# Side-chain substitutions in a nanobody against an HxlR-type protein

An exposed phenylalanine, set on a helix directly beside an aspartate, was the most distinctive residue of the site. The target was an HTH hxlR-type domain-containing protein from Actinomycetes, and the binder was a nanobody. All complexes were modeled, so both the structures and the binding outcomes were predictions rather than measurements.

Target sequence: MDRTGRAHRPEPGEGTSGAPQPRDDLNCQARSVMDRVGDKWSLAVVNQLSAGPRRFTEVRRMLPGINQRMLTSTLRALERDGLVSRTIHAQIPPRVDYELTALGRTLLDTVSSLFDWAASNAADIDEARRRYDARDRP

Starting nanobody: EVQLVESGGGLVQTGDSLRLSCAASGSDGVFLIMAWFRQAPGKQRELVARVLLSGSTKYADFAKVRFTISRDTAKQTVYLQMSSLRPEDTAVYYCAVQNILNSYWGQGTQVTVSS

Here is the predicted structure of the unmutated complex.
């Protein structure tokens, strides 16, 4: 219901209240995955974990330039999307391992094809860039 | 730190076969692309073949029939099986690998094919 008393249109809360529409859920899930593909830190973390379980500090050491806040948020997002699993081992002190899930491995396969496309077209892209740059004027 | 060690090159005769190997060591995860390039004296470096994490392969035209690329992801190793070698295949062969952040090159292994 429109709070201003105007013609009936679903308010954002009304259209999203309780039960999400199937199409909206699919769009949200697809966008979330595309955000991971577009984020180099997410893909770099996934790649590091493909070699086996690692602790937070091990992943951070292997990714120069990532800070603790960024790695924390990246791992949480990956876990929320089901791409990474987190395991707490009962020992003293507690050991926390992160590892790539089967779903996460399928993401790496898809990314490999994208990198191959980029590599296969690199010469054409470089040539296009050179031609563009050569046409610049003062 | 990623290090690539090529092996399997050498001097052979026309018609012989060779199997090149390239093992990657270091702290990186899996490689999305593993590839072989070659460079003959006085020529530009050229792709021979590449293999993706999925196993998909691509070959240069000269290599399609006579060469086979494969990888062992668990060992982080890429292979090039070369058959029916000809003097034109004489070159330094380089392995190259790419992960999300970087690409890396080996130092190369010499293949010399005599008549």
């Amino acid at each position: 219901m429109d709070r201003t008393g105007r013609a009936h249109r679903p308010e954002p809360g009304e259209g999203t209240s309780g039960a999400p529409q199937p199409r909206d859920d699919l769009n949200c899930q697809a966008r979330s995955v595309m955000d991971r593909v577009g984020d180099k830190w997410s893909l770099a973390v996934v790649n590091q974990l493909s070699a086996g379980p690692r602790r937070f500090t091990e992943v951070r050491r292997m990714l120069p330039g990532i800070n603790q806040r960024m790695l924390t948020s990246t791992l949480r997002a990956l876990e929320r999307d089901g791409l990474v699993s987190r395991t707490i081992h009962a020992q003293i002190p507690p050991r926390v391992d992160y590892e790539l899930t089967a779903l996460g491995r399928t993401l790496l396969d898809t990314v490999s094809s994208l990198f191959d496309w980029a590599a296969s077209n690199a010469a054409d892209i470089d040539e296009a860039r050179r031609r563009y740059d050569a046409r610049d004027r003062p | 730190e990623v290090q690539l060690v090529e092996s399997g090159g050498g001097l052979v005769q026309t018609g012989d076969s060779l199997r090149l190997s390239c093992a990657a060591s270091g702290s990186d995860g899996v490689f999305l692309i593993m590839a072989w390039f070659r460079q003959a004296p006085g020529k530009q470096r050229e792709l021979v073949a590449r293999v993706l994490l999925s196993g998909s392969t691509k070959y240069a035209d000269f290599a399609k029939v006579r060469f086979t690329i494969s990888r062992d992801t668990a060992k982080q190793t890429v292979y090039l099986q070369m058959s029916s070698l000809r003097p034109e295949d004489t070159a330094v062969y380089y392995c190259a690998v790419q992960n999300i952040l970087n690409s890396y090159w080996g130092q190369g292994t010499q293949v010399t094919v005599s008549s």

Residues were numbered sequentially along each chain, not by an antibody scheme. At the start, binder Leu32 and Ile33 in CDR1 and Gln98 and Ile100 in CDR3 gathered around that phenylalanine, target Phe115. CDR2 lay along the target from Leu108 to Ser120, while the CDR1 backbone hydrogen-bonded to target Asn47 and Ser50. Each variant was compared with its parent, the best design up to that point.

## CDR1 against the helical face

The CDR1 substitution V30I left the nanobody about as likely to bind, by the model. Like valine, isoleucine rested against target Ser50 and hydrogen-bonded to it through the backbone, but the bond to target Asn47 disappeared. New contacts from binder Leu52 to target Ser113 and binder Ser54 to target Asp109 may have offset that loss. The parent was retained.

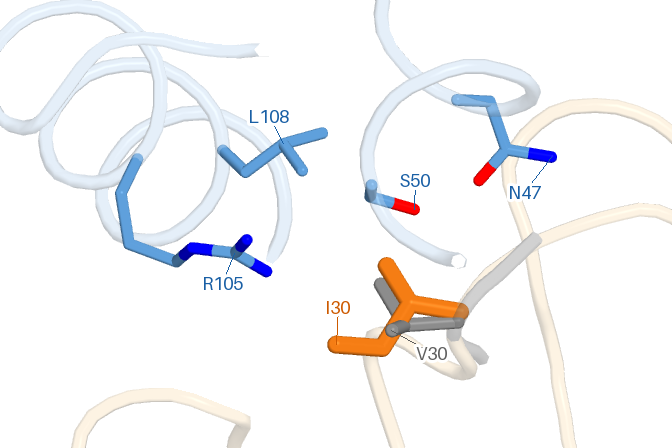
V30I beside target Asn47 and Ser50, with the old side chain in gray, the new one in orange and target residues in blue. Here and below, any dashes link polar atoms that lie close in one sampled model; the text goes by what most predictions agree on, which may be fewer bonds.

With L32W, also in CDR1, predicted binding became less likely. The leucine had fitted against target Ser112 and Phe115, whereas the tryptophan variant could not be placed reliably and was dropped. The indole ring was probably too bulky for the space that leucine filled.

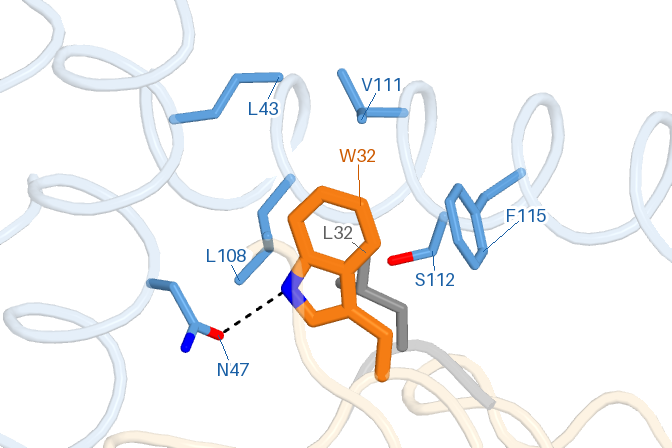
L32W among target Leu43, Asn47, Leu108, Val111, Ser112 and Phe115.

S27L made no appreciable difference to the modeled likelihood of binding. Binder Ser27 in CDR1 had only grazed target Gln48, Arg54 and Met62, and leucine grazed Gln48 alone. The position appeared too peripheral to bury the added hydrophobic surface, and serine stayed.

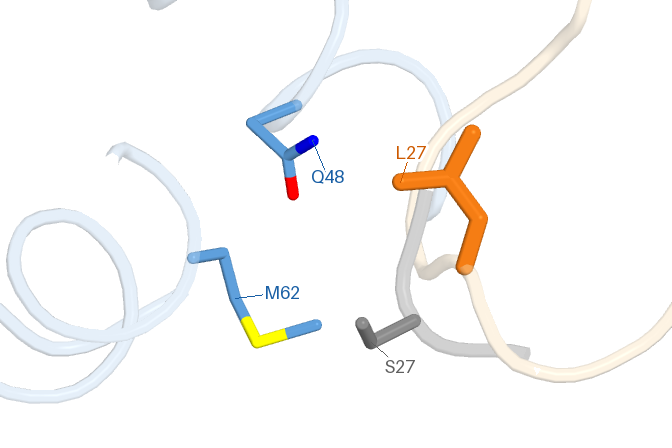
S27L with target Gln48 and Met62.

## The CDR2 and CDR3 contacts

A variant combining L52K and L53K in CDR2 with L101Y in CDR3 was less likely to bind, by the model. In the parent, binder Leu52 lay against target Ser112 and Asp116, Leu53 against target Leu108, and Leu101 against target Ala44. The variant had no dependable placement and was discarded. Charge beside Leu108 or a large ring against Ala44 could have been responsible, but the effects were not separated.

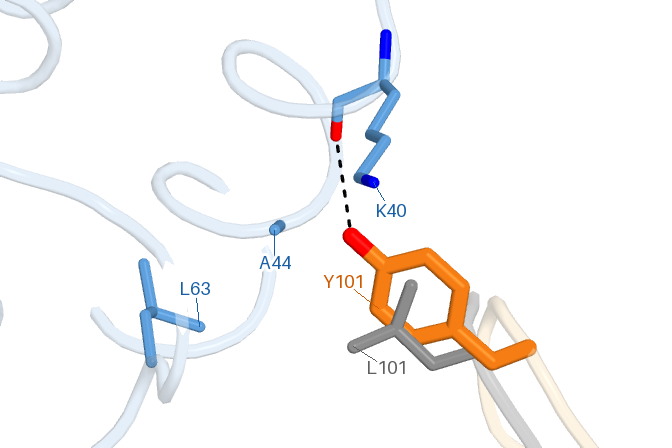
L101Y near target Lys40, Ala44 and Leu63.

Pairing G29H in CDR1 with R50Q in CDR2 lowered the predicted chance of binding. Binder Gly29 had skirted target Asn47, Gln48, Ser50 and Ala51, and binder Arg50 had formed a salt bridge with target Asp116. Neutral glutamine could not supply that charge pair, and histidine may have crowded the glycine's surroundings. The modeled complex was too uncertain to confirm either explanation, and neither substitution was kept.

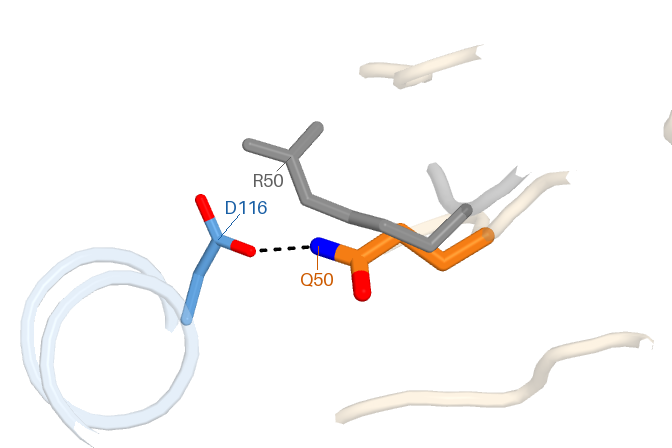
R50Q opposite target Asp116.

D28T in CDR1 and I100V in CDR3 together made the nanobody more likely to bind, by the model. Thr28 brushed target Gln48, as the aspartate had, and also Met62. Val100 kept the isoleucine's contacts with target Leu43, Ala44 and Asn47, gave up Phe115 and gained a backbone hydrogen bond to Asn47. Elsewhere, binder Leu32 reached target Leu108, while binder Lys58 lost its hydrogen bond to target Ser120. The shorter valine may have let the backbone approach Asn47, although removing the aspartate's charge could also have helped. This variant became the parent.

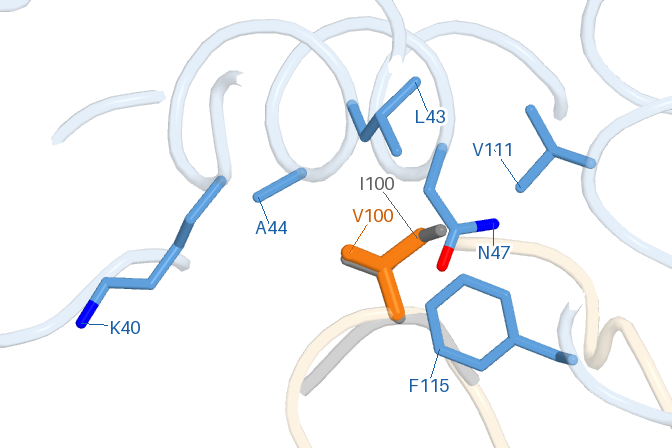
I100V among target Leu43, Ala44, Asn47 and Phe115.

## The CDR1 loop and its CDR2 neighbors

After T28V, the computed likelihood of binding was essentially unchanged. Binder Thr28 had made glancing contact with target Gln48 and Met62, and the similarly shaped valine kept only the touch on Gln48. The threonine hydroxyl therefore seemed to contribute little, and the parent stood.

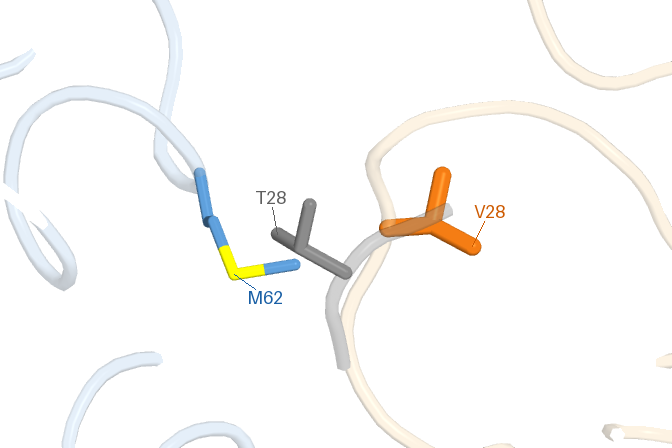
T28V near target Met62, with the old binder superimposed on the new pose.

The combination of T28E, I33K and K58L was far less likely to bind, by the model. In the parent, binder Ile33 leaned on target Phe115 and Asp116, whereas Thr28 only skimmed target Gln48 and Met62, and Lys58 in CDR2 scarcely reached target Ser120. No reliable arrangement emerged, and the variant was rejected. Replacing a hydrophobic neighbor of Phe115 with lysine was a plausible cause, though it was not tested alone.

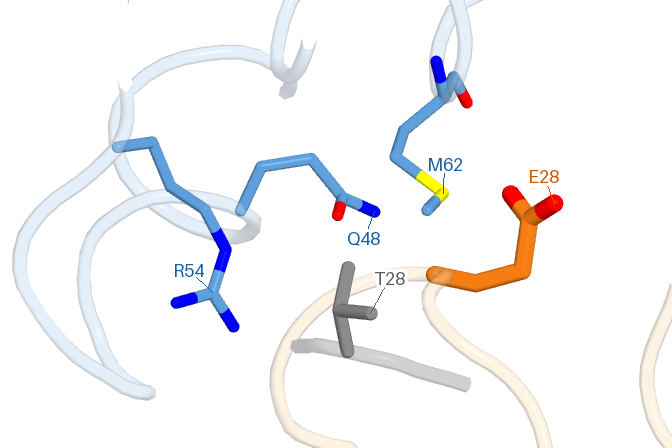
T28E with target Gln48, Arg54 and Met62, the variant superimposed on the earlier design's pose.

When G29Y and L32T were introduced into CDR1, the predicted chance of binding fell sharply. Binder Leu32 had spanned target Leu108, Ser112 and Phe115, a largely nonpolar patch that the shorter, polar threonine would probably cover poorly. Tyrosine also added a large ring where Gly29 had passed close to target Asn47 and Gln48. The variant could not be positioned with confidence and was set aside.

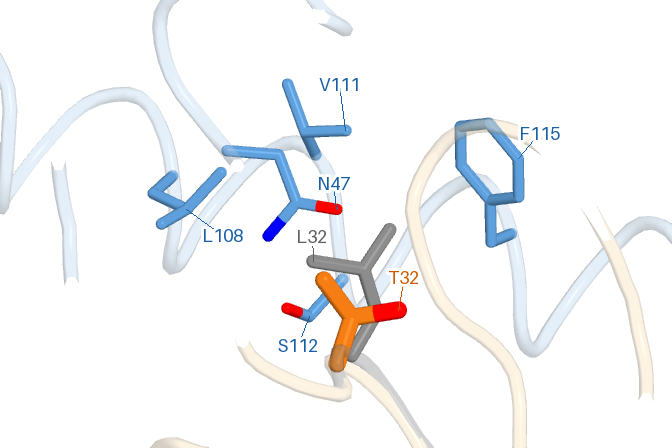
L32T with target Leu108, Ser112 and Phe115, the variant overlaid on the earlier design's pose.

V30A alone raised the modeled likelihood of binding. Alanine gave up the valine's nonpolar contact with target Ser50 but preserved the backbone hydrogen bonds to Asn47 and Ser50. Since isoleucine had brought no gain here, the backbone bonds seemed to matter more than branched bulk, and alanine may have let the loop settle more easily. Ala30 was carried into the new parent.

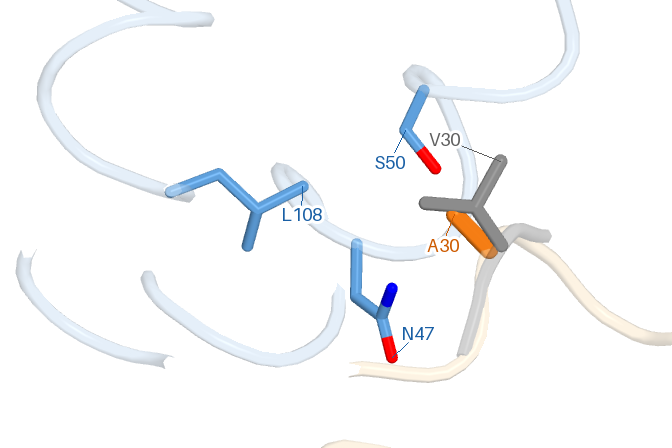
V30A beside target Asn47, Ser50 and Leu108.

Substituting G29S and L32T in CDR1 along with L53N in CDR2 left the nanobody much less likely to bind, by the model. Both binder leucines had contacted target Leu108, and Leu32 had also met Ser112 and Phe115. Polar replacements presumably weakened this hydrophobic cover, while serine may have disturbed the loop near target Gln48. No trustworthy complex was obtained, and the parent remained.

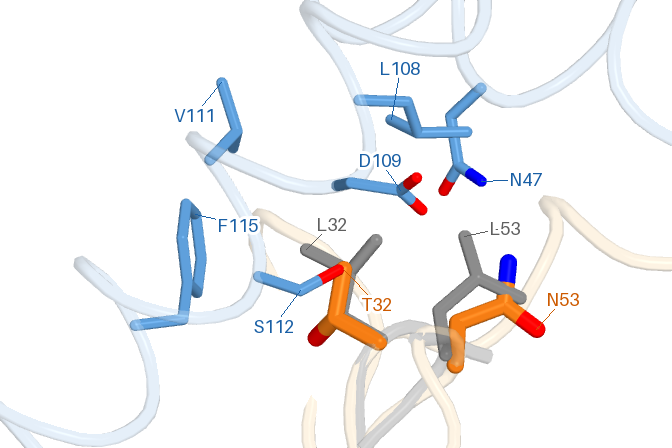
L32T and L53N with target Leu108, Asp109, Ser112 and Phe115, the variant overlaid on the earlier design's pose.

For G29R with L52T and L53I, predicted binding was far less likely. The parent's Gly29 lay lightly along target Asn47, Gln48, Ser50 and Ala51, with Leu52 against target Asp116 and Leu53 against target Leu108. Arginine may have been too large for the glycine's place, or the beta-branched replacements may have fitted CDR2 poorly. The variant's position was too uncertain to tell, and it was not pursued.

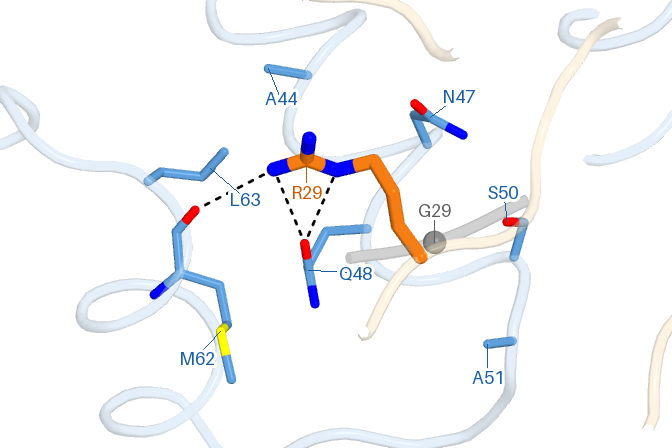
G29R near target Asn47, Gln48, Ser50, Ala51 and Met62.

## The edge at target Asp109

The CDR2 substitution S54R made binding less likely, by the model. Serine had hardly reached target Asp109, whereas arginine lay against it and formed a salt bridge. The contacts thus did not explain the outcome. An exposed charge pair may have failed to repay the cost of desolvating and immobilizing a long side chain, and arginine was not adopted.

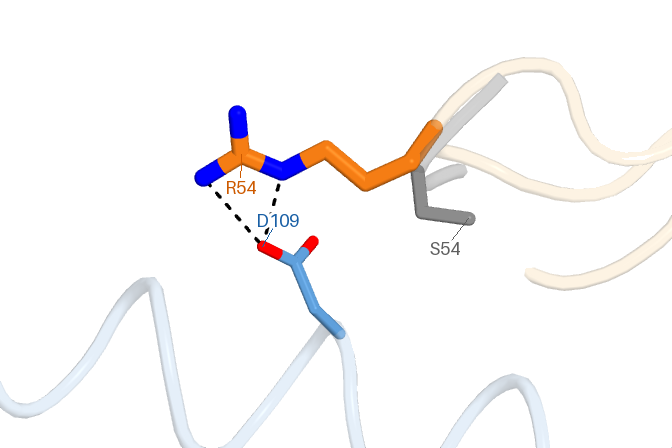
S54R opposite target Asp109.

A variant carrying A30H, S54P and Q98K, one in each CDR, had a higher predicted chance of binding. His30 retained the backbone hydrogen bonds to target Asn47 and Ser50 and added contact with Ser50 and Ala51. Pro54 settled against target Asp109, and Lys98 touched target Phe115 as glutamine had. Binder Leu52 also regained target Ser112, and binder Val100 reached Phe115. Histidine's flat ring and proline's rigidity may both have improved the fit, but no single substitution could be credited. All three passed into the new parent.

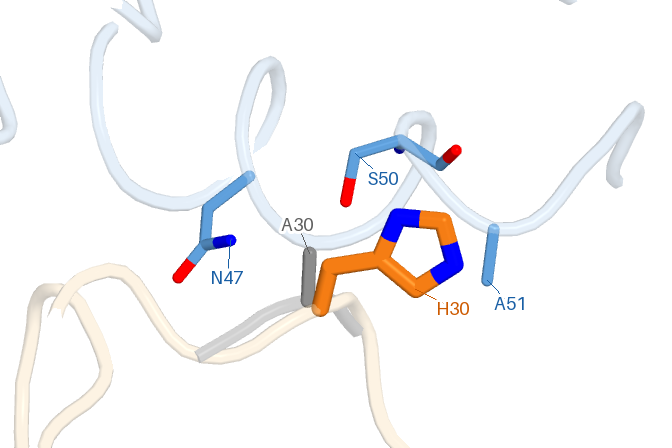
A30H beside target Asn47, Ser50 and Ala51.

## Around target Asn47 and Asp116

With R50K, L53M and V100A, the nanobody was far less likely to bind, by the model. Lys50 preserved the salt bridge to target Asp116 and added a hydrogen bond to Ser120, while Met53 stayed against target Leu108 and gained a backbone bond to Ser112. Ala100 kept its contacts with target Leu43 and Asn47 but lost Ala44 and Phe115, and binder Leu52 parted from target Ser112. The lost packing apparently outweighed the new hydrogen bonds, and the parent was kept.

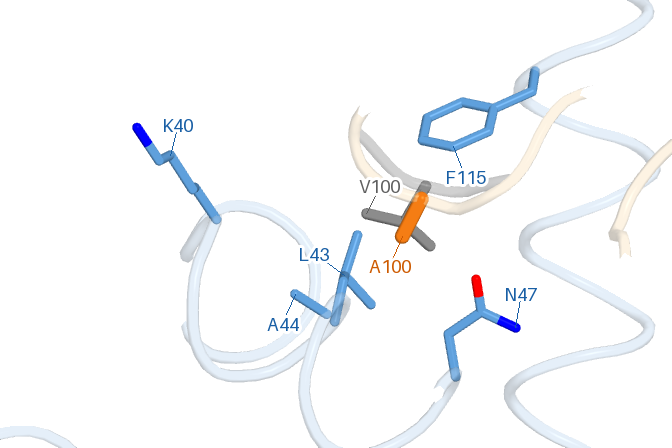
V100A among target Leu43, Ala44, Asn47 and Phe115.

G29N with L52T reduced the computed likelihood of binding. In this parent, Gly29 made a backbone hydrogen bond to target Gln48; asparagine also bonded to Gln48 and pressed against it and Asn47. Thr52 kept target Asp116 but lost Ser112. Hydrogen bonds appeared from binder Leu32 and Leu53 to target Ser112, and from binder Arg50 to target Ser120. However, Arg50 lost its close packing with Asp116, as did binder Val100 with target Phe115. Added polar contacts again seemed a poor exchange for a snug fit, and the variant was dropped.

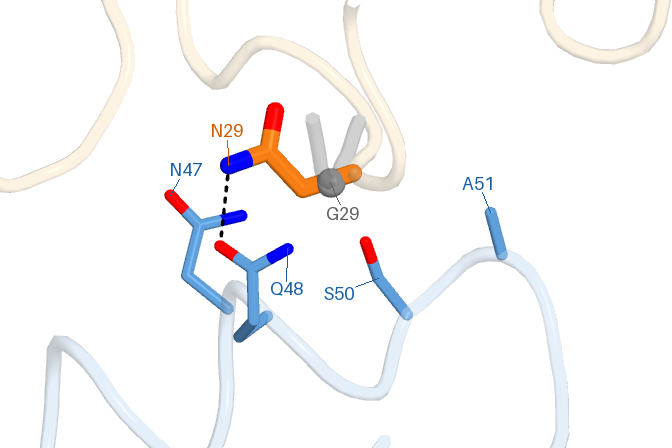
G29N with target Asn47, Gln48, Ser50 and Ala51.

Combining H30V in CDR1 with N99D in CDR3 gave a design less likely to bind, by the model. Val30 still touched target Ser50 and bonded to Asn47, but lost the backbone bond to Ser50 and the contact with Ala51. Binder Asn99 had grazed target Asn47 and Phe115, and aspartate grazed only the latter. Neighboring binder Val100 lost both its bond to Asn47 and its contact with Phe115. Either substitution could have shifted the loops, and neither was retained.

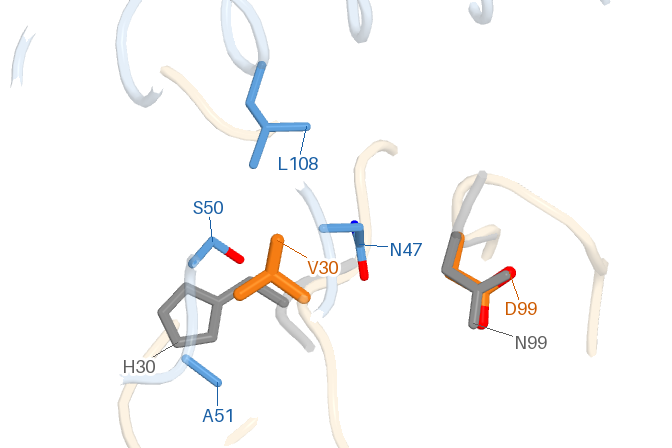
H30V and N99D with target Asn47, Ser50, Ala51 and Leu108.

## The interface as a whole

The best design was the parent formed by A30H, S54P and Q98K, which differed from the start by D28T, V30H, S54P, Q98K and I100V. By the model, it was far more likely to bind than the starting nanobody, and its interface was predicted with confidence.

Final nanobody: EVQLVESGGGLVQTGDSLRLSCAASGSTGHFLIMAWFRQAPGKQRELVARVLLPGSTKYADFAKVRFTISRDTAKQTVYLQMSSLRPEDTAVYYCAVKNVLNSYWGQGTQVTVSS

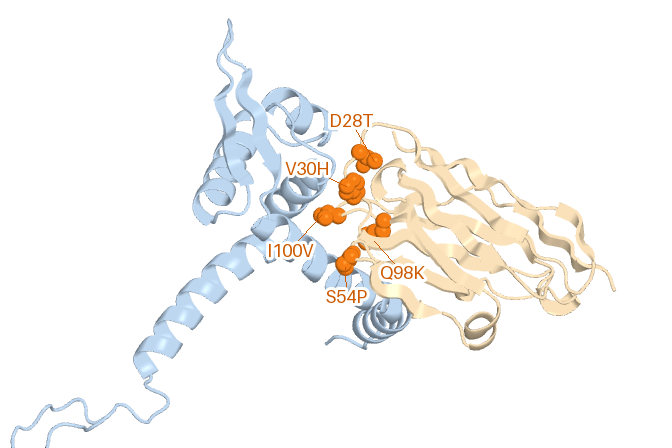
The whole final complex, with the target in pale blue, the binder in pale orange and side chains that differ from the start as orange spheres.

The predictions favored medium-sized aliphatic side chains over the target's nonpolar surface: binder Leu32 and Ile33 at target Phe115, Leu52 and Leu53 along target Leu108 to Asp116, and Val100 and Leu101 around target Ala44. Valine at binder position 100 combined this packing with a backbone bond to target Asn47. Around that core, the favored design paired binder Arg50 with target Asp116, Pro54 with target Asp109 and Lys98 with target Phe115. In CDR1, it used the backbones of Gly29 and His30 to hydrogen-bond to target Asn47, Gln48 and Ser50. Alanine or histidine appeared preferable to valine at binder position 30, while positions 27 and 28 tolerated the single substitutions tried.

The predictions disfavored tryptophan at binder position 32 and arginine at position 54, each tested alone. On evidence from combined substitutions only, they also argued against replacing Gly29, putting polar or charged residues at positions 32, 33, 52 and 53, or shrinking Val100 to alanine. Overall, they favored close nonpolar packing and backbone bonds around target Asn47 over extra polar contacts elsewhere.